Interviewer: The target is a bacterial DUF3892 domain-containing protein.

Target sequence: MARIYQSNNMGDADVRVAIVQRGKADLLVHRATSWGLAHGDAQWFITRERQDATASVYFTSPGFAQLTICFVDQAGEAGWVRPHRFKGCLSHGGS

Starting minibinder: SARERLRRIQRAAEDNARRRKELLREAGMSEEEAKQPIDELPEALQEHDMENNRIFGRLLAELQ

Backbone model:
């Protein structure tokens, strides 16, 4: 499971992320509301504690982002759409 | 509903991306030239990027 901290400082963030339409996204993300979900980059739990996070993000535009995502409302829809250099990196610190 | 909240996030993303492209054009900058620390960007771009991040932080909190 990716435990995501939203940084207020672009320089401190691990990944610049843009939210885009589903057809343009590299990763389809399901926002988890509990700890019981499966591990992986596509299940995001938002944390307010940087020390609990597996990755930190800064939300930006598609042209500046390193990773594009689209939120989905079903966990079964979530996953990588295409190969990406950040595969395994969003949930890494949680192992 | 969750679907309506996701639509608001998508609309905000589209609006913010369009505005940033306009600001880059006005500043005479390419996207590549704007890949630098935020404190080195023109002030209008700095304000936009900070507000963009704040907007999505608020919208994601509403999903919780």
């Amino acid at each position: 499971m990716a435990r995501i901290y939203q940084s207020n400082n672009m320089g401190d963030a691990d990944v610049r992320v843009a939210i885009v339409q589903r057809g343009k996204a590299d990763l389809l993300v399901h926002r988890a509301t509990s700890w019981g979900l499966a591990h992986g980059d596509a299940q995001w739990f938002i944390t307010r504690e940087r020390q609990d996070a597996t990755a930190s993000v800064y939300f930006t535009s598609p042209g500046f982002a390193q990773l594009t995502i689209c939120f989905v409302d079903q966990a079964g829809e979530a996953g990588w759409v295409r190969p990406h250099r950040f595969k395994g990196c969003l949930s890494h610190g949680g192992s | 509903s969750a679907r309506e909240r996701l639509r608001r996030i998508q609309r905000a993303a589209e609006d913010n991306a369009r505005r940033r492209k306009e600001l880059l054009r006005e500043a005479g900058m390419s996207e590549e030239e704007a890949k630098q620390p935020i404190d080195e960007l023109p002030e209008a771009l700095q304000e936009h990027d900070m507000e963009n991040n704040r907007i999505f932080g608020r919208l994601l909190a509403e999903l919780q």

Designer: Structures and outcomes alike are computed, not measured, with each effect drawn from comparing predicted interfaces.

Interviewer: What does F to D at binder position 56 do?

Designer: It is predicted to impair binding. In the parent, F56 on helix 2 rests against the target's I19 and F59, while the mutant cannot be placed reliably. Burying a charge against those hydrophobic residues is probably costly.

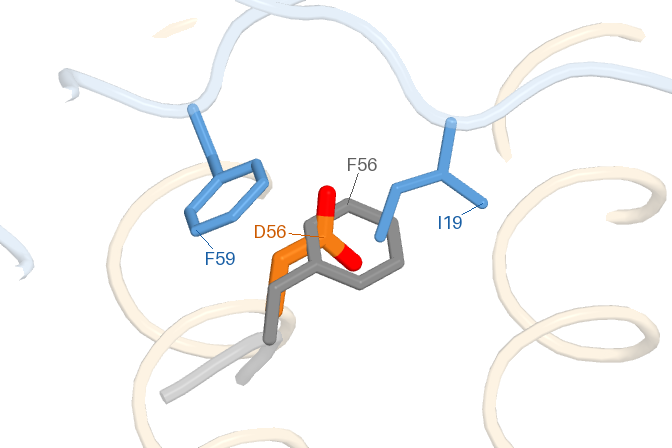
F to D at position 56 beside target I19 and F59, with the old side chain gray, the new one orange and target residues blue. These views use one predicted model apiece and draw its polar contacts as dashes; a bond that most other predictions lack is treated as absent in the text.

Interviewer: And F to V at the same position?

Designer: Predicted binding is about the same, so the parent stays. Valine still reaches target I19 and F59, and binder I38 picks up target M10. A smaller hydrophobic side chain apparently suffices.

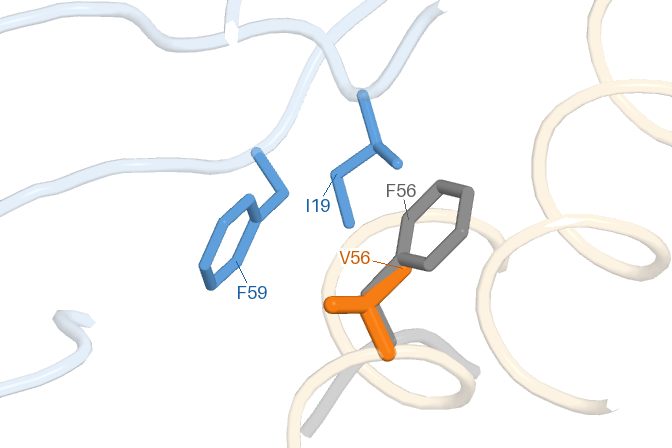
F to V at position 56, with target I19 and F59.

Interviewer: What about Q to L at position 10 with A to I at position 13?

Designer: This mutant is predicted to bind more weakly. On the parent's helix 1, Q10 hydrogen-bonds to the backbone of target V20, and A13 touches target I19. The mutant has no dependable placement. Isoleucine may crowd alanine's spot, but neither edit is tested alone.

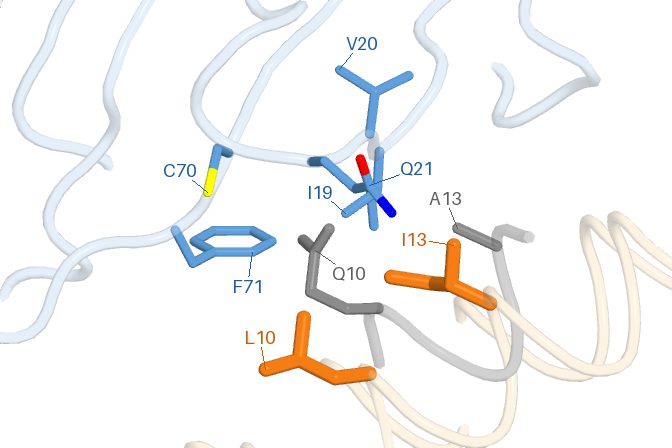
Q to L at position 10 and A to I at position 13, near target I19, V20 and Q21.

Interviewer: How does N to I at position 53 fare?

Designer: Weaker binding is predicted. N53, on helix 2, hydrogen-bonds to target Q6 and the backbone of S7 and F59, and lies against Y58. Isoleucine's side chain cannot form hydrogen bonds, which may be why the mutant's docking is uncertain.

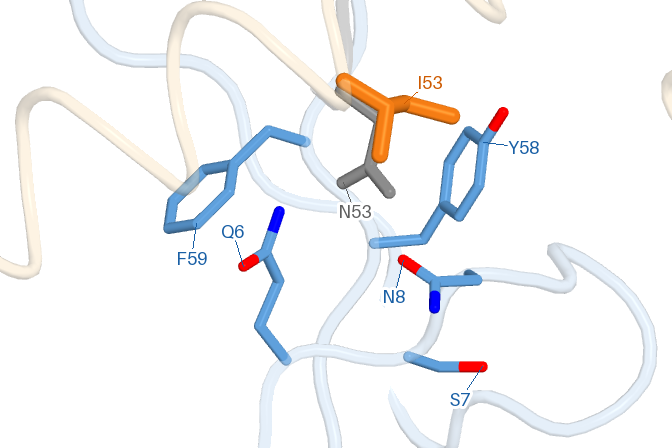
N to I at position 53, laid onto the parent's pose near target Q6, S7, Y58 and F59.

Interviewer: And Q to M at position 64?

Designer: Predicted binding hardly changes, and the edit is not kept. The binder's terminal glutamine touches target R31 and I46 and hydrogen-bonds to the I46 backbone. Methionine retains only the packing against I46, while binder I38 gains target M10. That hydrogen bond seems dispensable.

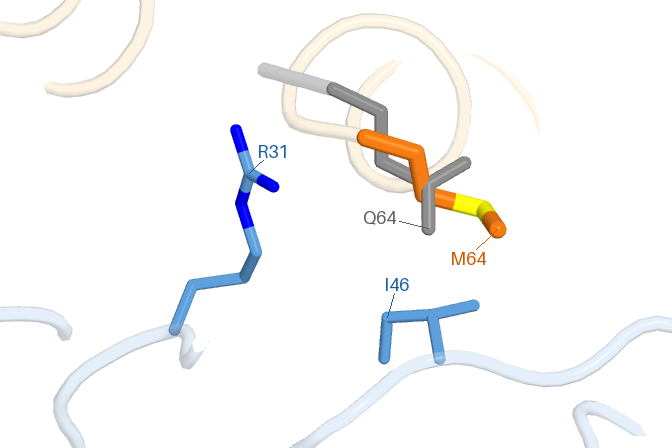
Q to M at position 64, with target R31 and I46.

Interviewer: What of I to F at position 9 with Q to L at position 10?

Designer: Together they are predicted to impair binding. The parent's I9 meets target I19, and its Q10 bonds to the target's V20 backbone, but no convincing arrangement emerges for the mutant. The ring may be too bulky, though leucine at 10, shared with the earlier pair, could also be responsible.

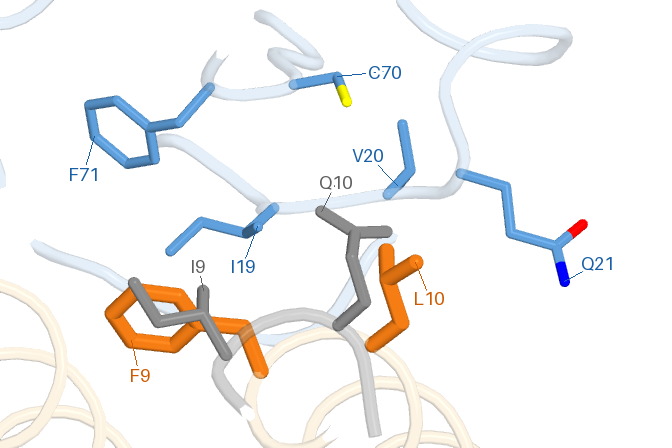
I to F at position 9 and Q to L at position 10, near target I19, V20 and Q21.

Interviewer: What happens with R to Q at position 20?

Designer: The prediction is level with the parent, which stays. On helix 1, glutamine preserves arginine's contact with target S61 and adds a hydrogen bond. Binder N16 and D49 gain hydrogen bonds to target S61 and T60, and binder I38 meets target M10, all without evident benefit.

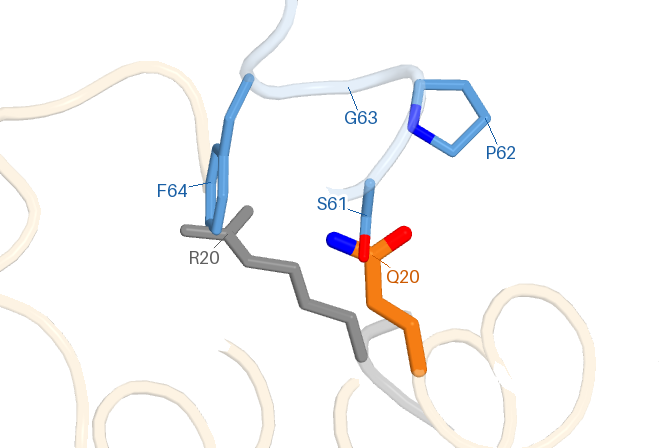
R to Q at position 20, with target S61 and P62.

Interviewer: And N to L at position 53 with G to I at position 57?

Designer: The pair is predicted to bind more weakly, with no trustworthy placement. Leucine cannot reproduce asparagine's side-chain hydrogen bonds, and isoleucine adds bulk where glycine just grazes target Q6. Either could contribute.

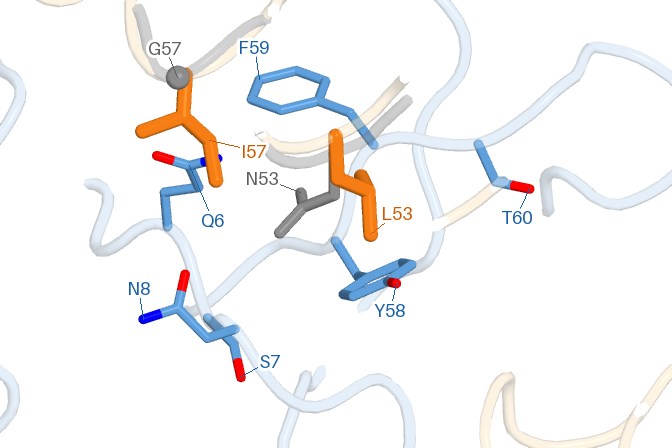
N to L at position 53 and G to I at position 57, laid onto the parent's pose near target Q6, S7 and F59.

Interviewer: What does Q to V at position 10 do?

Designer: It is predicted to improve binding, and this mutant becomes the parent. Valine trades the hydrogen bond to target V20 for packing against Q21, and binder Q64 loses its bond to target I46. A compact nonpolar side chain may fit this spot better.

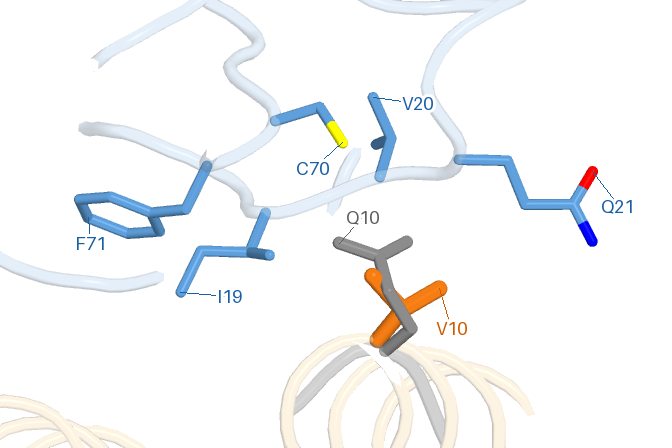
Q to V at position 10, with target I19, V20 and Q21.

Interviewer: How about A to R at position 2?

Designer: Predicted binding is essentially unchanged, so alanine stays. It makes no lasting contact from the start of helix 1, whereas arginine forms a salt bridge with target D73 and hydrogen-bonds to the R31 backbone. Competition from water may limit their worth.

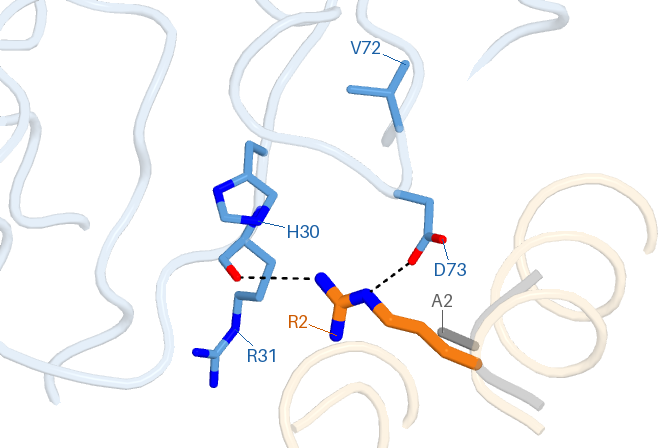
A to R at position 2, with target R31 and D73.

Interviewer: And L to I at position 6?

Designer: This mutant is predicted to bind more tightly and is the new parent, carrying V10 too. Both side chains sit on helix 1 against target F71, V72 and D73, so the contacts do not explain the gain. Isoleucine's branching may match the surface better.

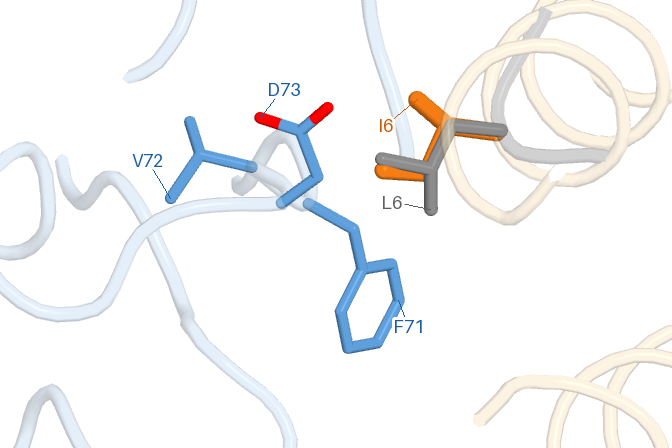
L to I at position 6, with target F71, V72 and D73.

Interviewer: What about L to Q at position 60?

Designer: That is predicted to impair binding severely. L60, on helix 2, nestles against target F59 and F71, and its backbone hydrogen-bonds to R31. The mutant finds no reliable fit, plausibly because a polar amide suits that aromatic patch poorly.

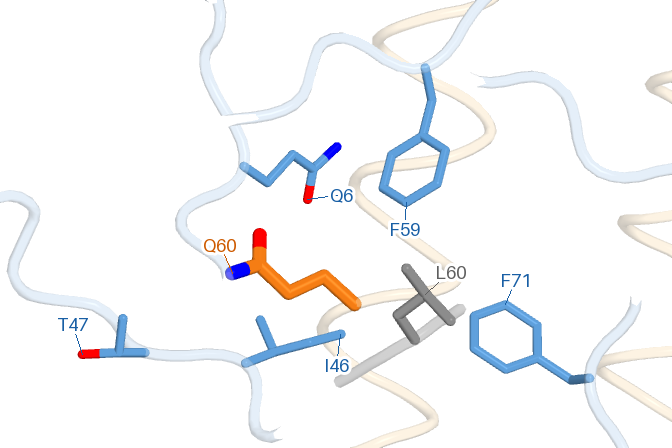
L to Q at position 60, with target I46, F59 and F71.

Interviewer: And A to R at position 2 with L to V at position 60?

Designer: Much tighter binding is predicted, and both edits enter the parent. Where alanine only brushes target D73, arginine forms a salt bridge and bonds to its backbone. Valine keeps leucine's contacts and adds target I46, while binder I38 gains target Y58. Arginine alone makes little difference in an earlier parent, but valine is never isolated, so the credit belongs to the pair.

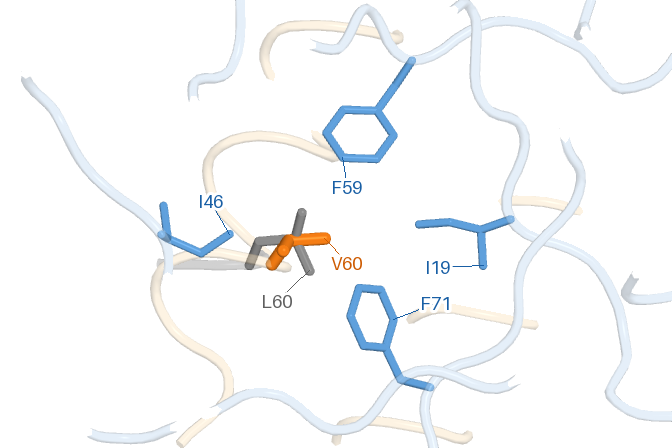
L to V at position 60, with target I19, I46, F59 and F71.

Interviewer: How does Q to Y at position 36 fare?

Designer: It is predicted to bind far more weakly. Q36, in the binder's connecting loop, only skims target F64, yet with tyrosine the docking becomes uncertain. So faint a contact does not explain the loss.

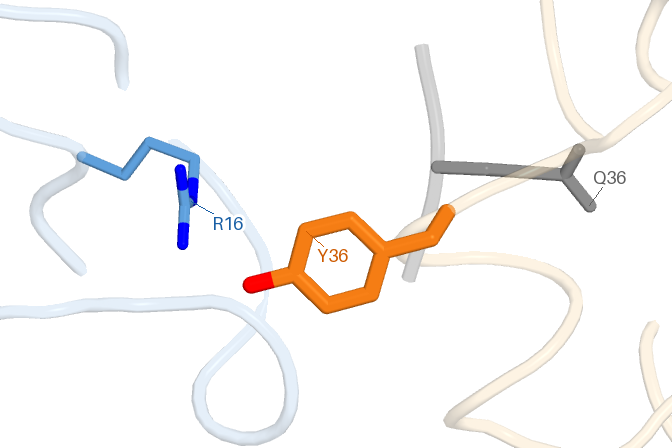
Q to Y at position 36, laid onto the parent's pose, with target R16.

Interviewer: What about E to L at position 31?

Designer: The edit is predicted to impair binding greatly. This loop glutamate scarcely reaches target G63, and the mutant lacks a credible placement. The contacts offer little explanation, though the loop may need a polar residue here.

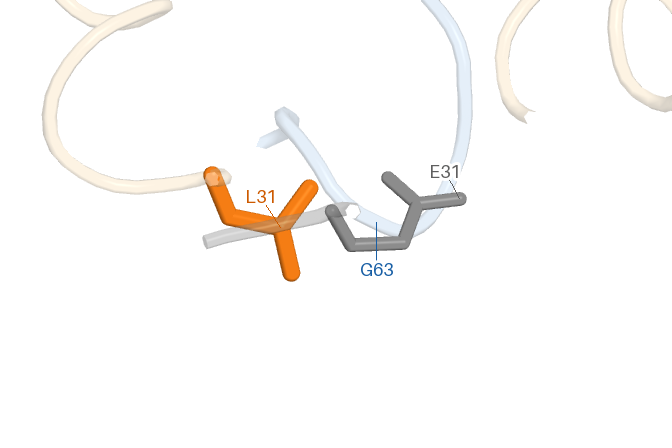
E to L at position 31, with target G63.

Interviewer: And I to W at position 6?

Designer: Far weaker binding is predicted. Tryptophan touches target F71, V72 and D73 as isoleucine does, but binder I38 loses target Y58. The large ring may nudge the binder out of position.

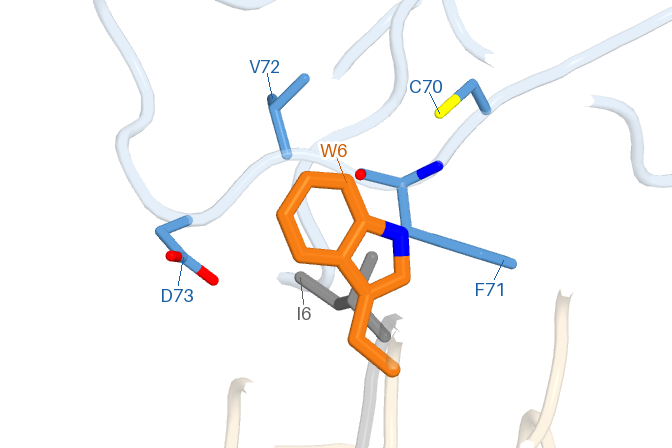
I to W at position 6, with target F71, V72 and D73.

Interviewer: What does E to L at position 14 do?

Designer: The mutant is predicted to bind much more weakly. E14, on helix 1, touches and hydrogen-bonds to target Q21, while leucine holds no stable contact. Binder L41 gains target F64, but binder R2 loses its salt bridge, and binder K35 and I38 lose target F64 and Y58. Glutamate may help align the whole binder.

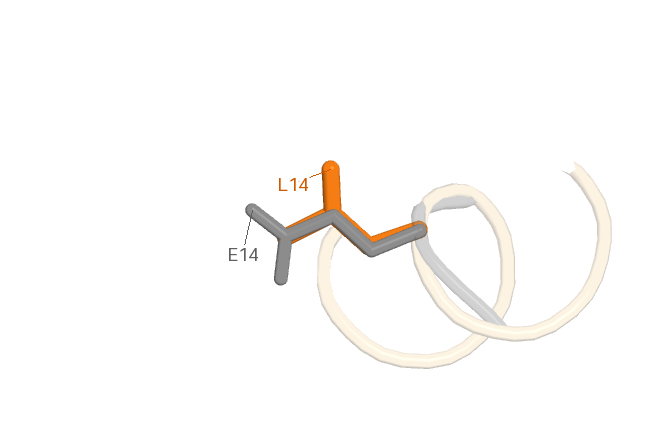
E to L at position 14, with the parent laid onto the mutant's pose.

Interviewer: Which design ranks highest overall?

Designer: The one carrying R2, I6, V10 and V60. It has a confidently modelled interface and is predicted to bind far more tightly than the start.

Its sequence: SRRERIRRIVRAAEDNARRRKELLREAGMSEEEAKQPIDELPEALQEHDMENNRIFGRLVAELQ

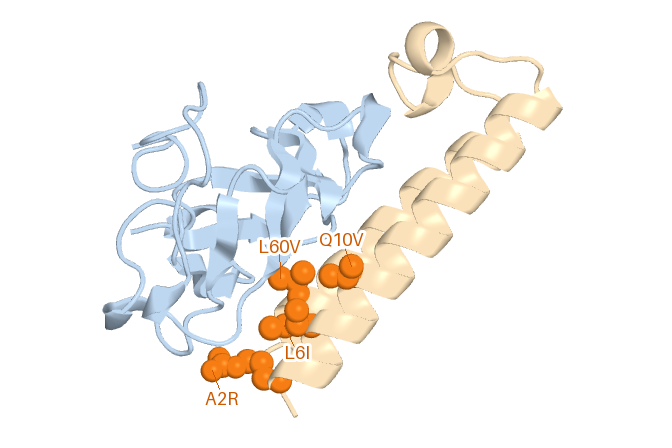
The final complex, with the target pale blue, the binder pale orange and side chains that differ from the start as orange spheres.

Interviewer: What does this target want from a binder?

Designer: The predictions favor compact hydrophobic side chains: isoleucine at binder position 6 against target F71, V72 and D73, and valine at 10 against target Q21. Valine at 60, against target I46, F59 and F71, is favored together with arginine at 2 beside target D73. Position 56 accepts phenylalanine or valine over target I19 and F59.

They also favor two polar anchors, binder N53 for target Q6 and the nearby backbone, and binder E14 for target Q21. Extra hydrogen bonds around target S61 bring no clear predicted gain.

They disfavor aspartate at 56, glutamine at 60, tryptophan at 6, and hydrophobic replacements for either anchor. The binder's loop is best left with E31 and Q36. Enlarging its I9, A13 or G57 looks risky too, though that evidence comes only from paired edits.